Mutating a minibinder against a DUF3347 protein

The target is a DUF3347 domain-containing protein from Formosa: MKNVKHIINATVLGIALISVVSCKNETKEKSVETAVESSKENTVEVVQAKPKFKAANVTATFQNYIKLKDALVNTDAVAAKNGAELIANTTENSEIKALASAIASESDIAKQREQFSDLTTLLKPVLVANLSSGEIYEQHCPMALKDGANWFAVEKEINNPYYGDKMLHCGLVQETLQ

The starting design is a 68-residue minibinder: MTLDELLAIRSEFMLRLQGAESAEQLRQYIDELKEFVANMPDDPEFEEVREEMQRGIRFFEKRLAALQ

The two are predicted to dock like this:
Amino acid sequence: MKNVKHIINATVLGIALISVVSCKNETKEKSVETAVESSKENTVEVVQAKPKFKAANVTATFQNYIKLKDALVNTDAVAAKNGAELIANTTENSEIKALASAIASESDIAKQREQFSDLTTLLKPVLVANLSSGEIYEQHCPMALKDGANWFAVEKEINNPYYGDKMLHCGLVQETLQ
Amino acid sequence: MTLDELLAIRSEFMLRLQGAESAEQLRQYIDELKEFVANMPDDPEFEEVREEMQRGIRFFEKRLAALQ
């Protein structure tokens, strides 16, 4: 007889990945293509409430920080300058303002990413003191910069601002602020 | 080995290490990366990636120690 055709069934199907079973990291699917371009960043934000802060200027500063982070994820130095300028114009913290102003004047994406790591460090105590509801993920890539580097995100999915597309998923959630 | 191949290997190791489901699996992946780094060609073009991988090794060793 003959031969085995189906060897096995092969199912290497990523179906297994569906491992549906396990993979519910809340991203649920796949789905939406249309918004593909626009929603490629938001698989997580769809399922979470936005964090709320005690002071409105901290809310605005964090929203502008996320714009800066997303610009660096896309390796867009011009958008990063614009996000940093918004931070500098909304924060009431003079150290954050000074560093954000430096990023807004910097054209080299690599230097912006170094300054962004320092900015993330300065921002953490402000977020911890002001967060009143919701969650923020402090994420970490051990390969970035000299000794690893952190960023904050509202989604668990790793979109690395230090590598961008060169290693977009380098990172893990190191701490959840809540 | 080309630089592009090395960068792909770097990404694969990072995904394995991040996805380790047990201390034993994490240790296995750390040991594999250590061996890979030890056998990398001594090419200046690879030096930055070697340093990146060494930083990853140090980070995951600390993570492994905290699990034990």

The site consists mostly of target loops, flanked by strand residues H140 and L172. From binder helix 1, R10 lies against target M143 and M167, M14 covers P142, M143 and C170, and Q18 hydrogen-bonds to the backbone of H169 and G171. From helix 3, E52 hydrogen-bonds to target Y163, R55 bonds to the backbone of M143 and L145, F59 rests on H140, P142 and L172, and F60 also meets L172.

All structures and effects here come from computation, not experiment. Each trial mutates the incumbent, the best design so far, and is compared with it.

1. The R10V/E52R form of the binder is predicted to grip the target less tightly. V10 keeps the contacts with target M143 and M167, and R52 still hydrogen-bonds to Y163 but no longer lies against it. Elsewhere, binder D4 gains a salt bridge to target K166, while M14 loses target P142 and Q18 its bond to H169. These losses may outweigh the gains, and the start remains the incumbent.

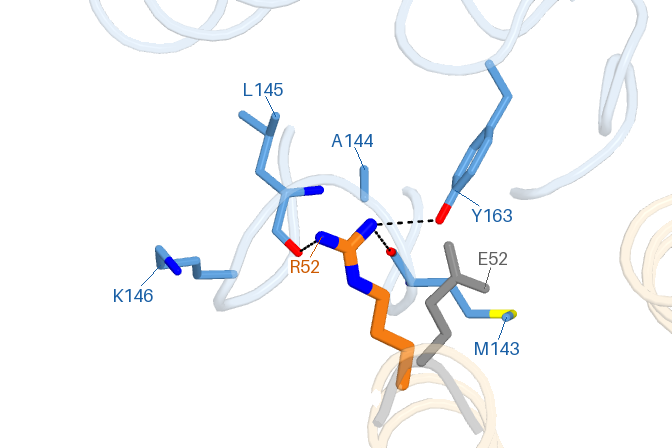
E52R near target M143, K146 and Y163, with the old side chain gray, the new one orange and target residues blue. These views use one predicted model apiece and draw its polar contacts as dashes; a bond that most other predictions lack is treated as absent in the text.

2. From what the model says, Q18N/R58H likely diminishes binding greatly. Q18 reached the target backbone at H169 and G171, while R58 had no lasting contact. The shorter asparagine might fall short, but no reliable placement emerges to test that idea. The pair is dropped.

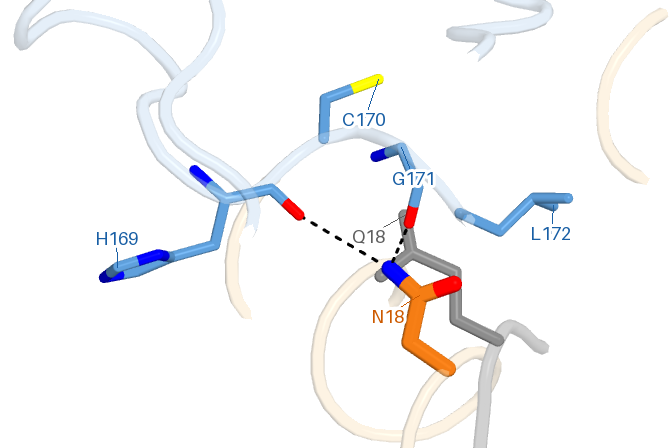
Q18N beside target H169, C170 and G171.

3. Swap in E52N/R63K and the design ends up a much weaker binder in the prediction. E52 lay against target M143 and bonded to Y163, whereas R63 only grazed L172. That makes position 52 the likelier cause, though the variant cannot be placed reliably. Neither mutation is kept.

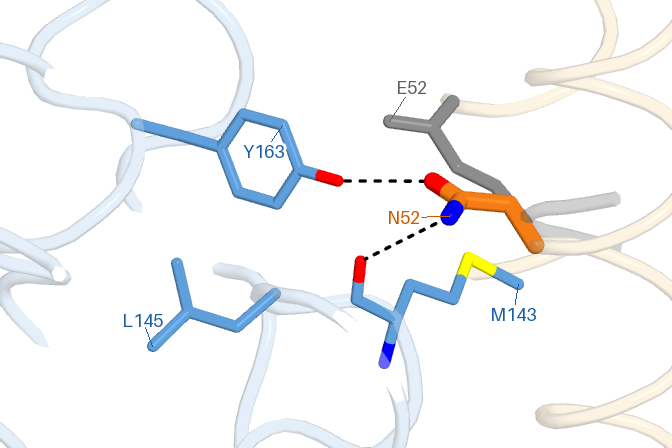
E52N near target M143, L145 and Y163.

4. The R58E/F59L form is expected to hold the target far less tightly, and is discarded. R58 had no regular partner, but the F59 ring spanned target H140, P142 and L172. Leucine may be too small to cover that surface, although the modelled arrangement is too uncertain to show it.

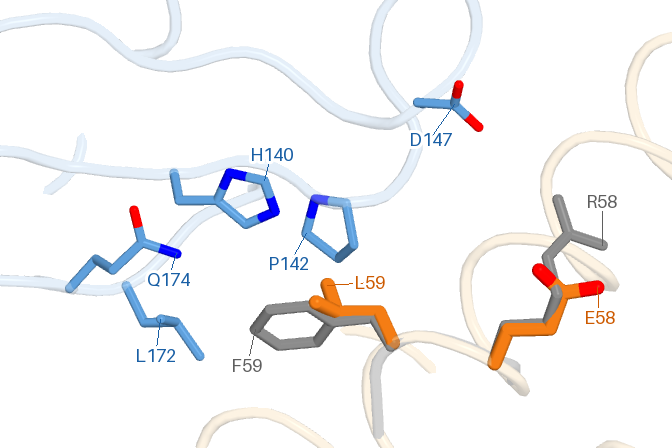
F59L and R58E, laid onto the earlier pose, with target H140, P142, D147 and L172.

5. According to the model, L7Y/S11E likely enhances binding. S11 only brushed target K166 and M167, while the longer E11 settles against M167. Neither leucine nor tyrosine makes lasting contact from position 7 here. The added reach at 11 is a plausible reason, though it is not tested alone. This variant becomes the incumbent.

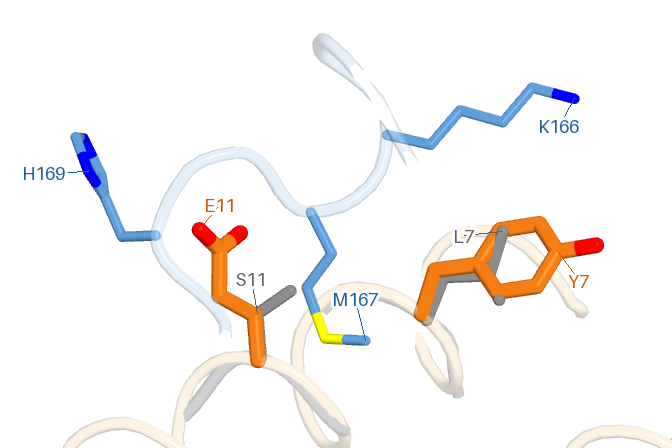
S11E and L7Y near target K166, M167 and H169.

6. Swap in E52L/R55M and predicted binding ends up far weaker. The old side chains hydrogen-bonded to target Y163 and to the backbone of M143 and L145, which leucine and methionine side chains cannot do. Both positions lose contact and the binder sits differently, suggesting that these polar groups help fix its position. The incumbent stays.

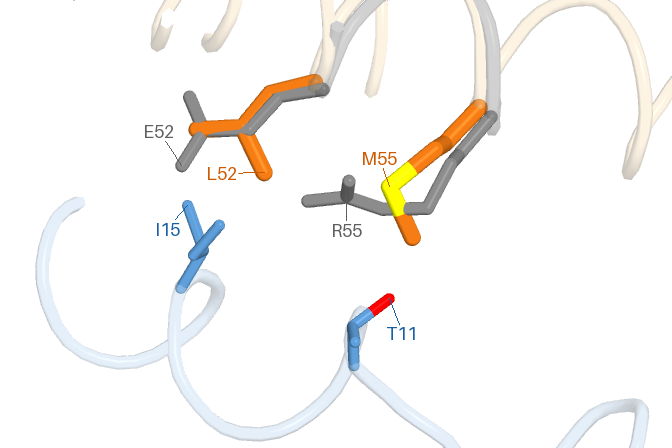
R55M and E52L with target T11 and I15, the old binder laid onto the new pose.

7. The G19S/E61D form is computed to grip the target more tightly, and takes over as incumbent. Neither position, in helix 1 or helix 3, engages the target before or after, so contacts do not explain the gain.

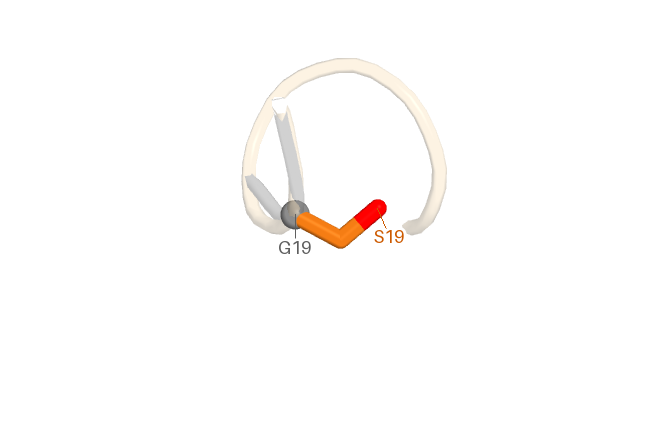
G19S, with the old binder laid onto the new pose and no target residue close enough to draw.

8. By the model's account, M14F/Q28E likely diminishes binding sharply. F14 keeps the methionine's contacts with target P142, M143 and C170 and adds G171, while position 28, in helix 2, stays out of contact. The contacts offer no clear cause, and touching more of the target is evidently no guarantee. The pair is set aside.

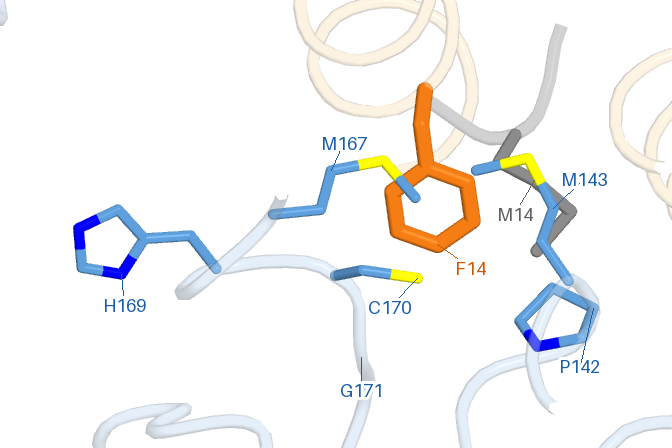
M14F among target P142, M143, C170 and G171.

9. Swap in R16M/Q28E and the design is predicted to bind about like the incumbent, which stays. The binder shifts, and M16 meets target V4, outside the original site, where R16 had no partner. E28 again touches nothing. Its apparent tolerance here points toward M14F as the problem in trial 8.

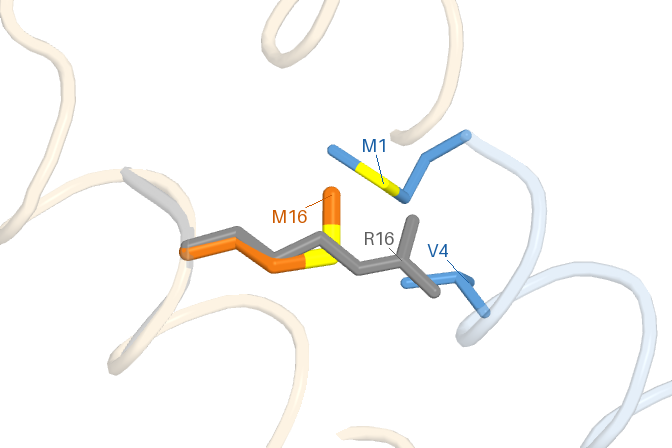
R16M near target M1 and V4, the old binder laid onto the new pose.

10. The D4E/M14F form is modelled as gripping far less tightly, and is not kept. Position 4 has no stable contact either way. F14 again adds target G171, but binder Q18 loses target C170 and F60 loses L172. In these surroundings, the rigid ring may unsettle neighbors that a flexible methionine accommodates.

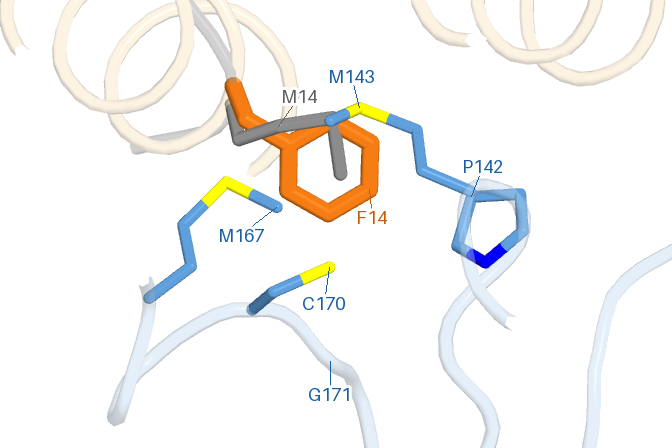
M14F with target P142, M143, M167, C170 and G171.

11. From what the model says, L15T/R63L likely diminishes binding. L15 lightly touched target H169, and the smaller, more polar T15 does not. L63 trades arginine's faint contact with target L172 for V12 as the binder shifts, and Q18 loses target C170. The new hydrophobic contact apparently does not compensate, so the incumbent stands.

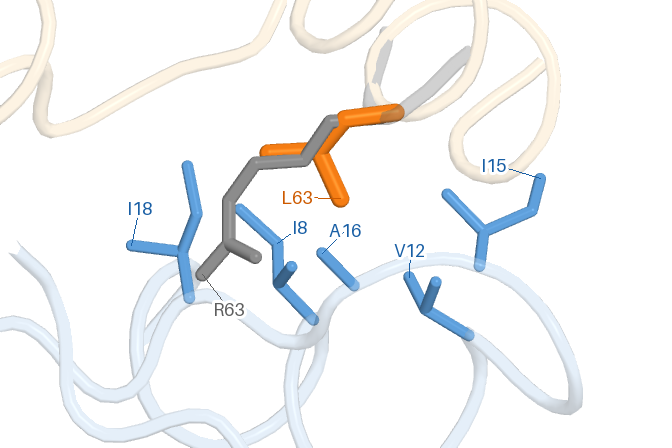
R63L near target I8, V12 and I15, the old binder laid onto the new pose.

12. Swap in Q18S/E52W and the result is expected to be a far weaker binder. Serine lacks the reach of Q18 toward the target backbone at H169 and G171, and tryptophan puts a bulky ring where E52 bonded to Y163. Either could be responsible, and no dependable binding arrangement is found. Both are dropped.

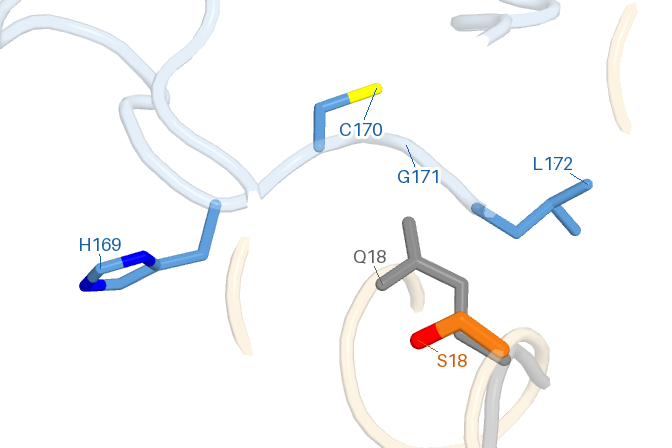
Q18S, laid onto the earlier pose, beside target H169, C170 and G171.

13. The R10A/G56M form is predicted to grip the target more tightly. A10 keeps target M143 but gives up M167, and M56 adds a hydrophobic side chain against M143 where glycine had none. Binder Y7 now lies on target K166 and M167, and E11 bonds to the backbone of L168. Meanwhile M14 loses target M143, and Q18 loses C170 and its bond to H169. Removing the long arginine may let helix 1 settle differently while M56 fills a gap. The pair becomes part of the incumbent.

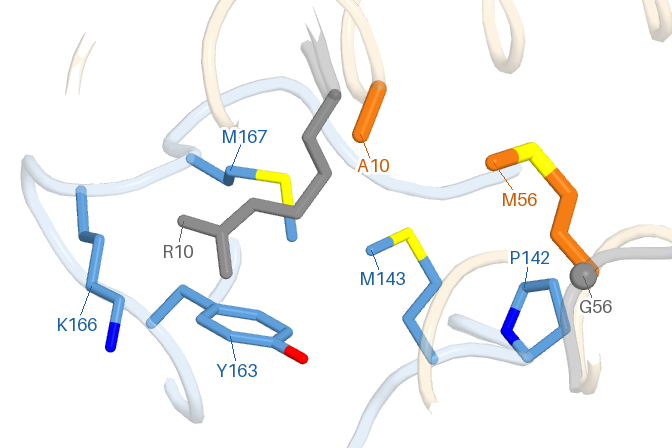
R10A and G56M around target M143, Y163 and M167.

14. In the model, M14F/Q18I likely enhances binding. Compared with methionine, F14 gains target M143, gives up L172, and keeps P142, C170 and G171. I18 forfeits the hydrogen bond to G171 and only skims L172, while binder A10 and F60 lose their contacts. The ring's own contacts match those in trials 8 and 10, so the different outcome probably reflects its neighbors: I18, the earlier A10 and M56, or both. This is the new incumbent.

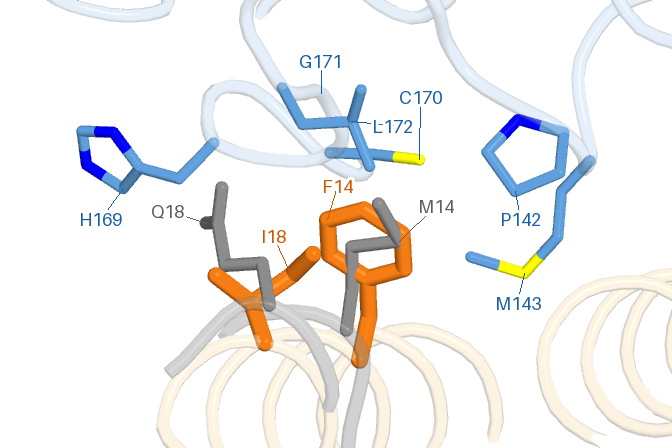
M14F and Q18I near target P142, M143, C170, G171 and L172.

15. Swap in T2S/D4E and predicted binding ends up much like the incumbent's. These conservative changes near the binder's N-terminus make no lasting target contact before or after, and are not kept. The result also suggests that D4E was not the main problem in trial 10.

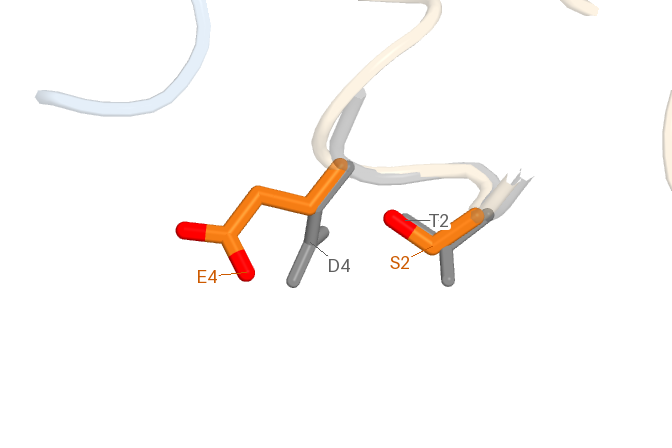
D4E and T2S, with no target residue close enough to draw.

The best design is that of trial 14, carrying L7Y/R10A/S11E/M14F/Q18I/G19S/G56M/E61D. It is predicted to bind far better than the start, and its interface is modelled with confidence.

Its sequence is: MTLDELYAIAEEFFLRLISAESAEQLRQYIDELKEFVANMPDDPEFEEVREEMQRMIRFFDKRLAALQ

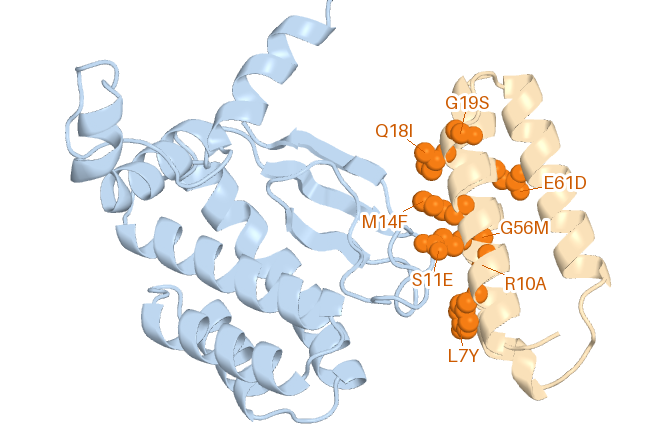
The final complex, with the target pale blue, the binder pale orange and side chains that differ from the start as orange spheres.

The predictions favor hydrophobic cover over the target's P142 and M143, held in place by hydrogen bonds. On binder helix 3, that means methionine at 56 against target M143 and an aromatic ring at 59 across H140, P142 and L172, with glutamate at 52 bonding to Y163 and arginine at 55 to the backbone of M143, L145 and K146. On helix 1, they favor tyrosine at 7 over target K166 and M167, a small residue at 10, glutamate at 11 bonding to the backbone of L168 and H169, and leucine at 15 against H169. Phenylalanine at 14, over target P142, M143, C170 and G171, is favored only in the company of binder A10, I18 and M56.

The predictions argue against replacing E52 or R55, shrinking F59 or L15, putting a short polar residue at 18, and adding F14 without regard to its neighbors. Because every mutation was tried with a partner, these preferences are inferred from combinations.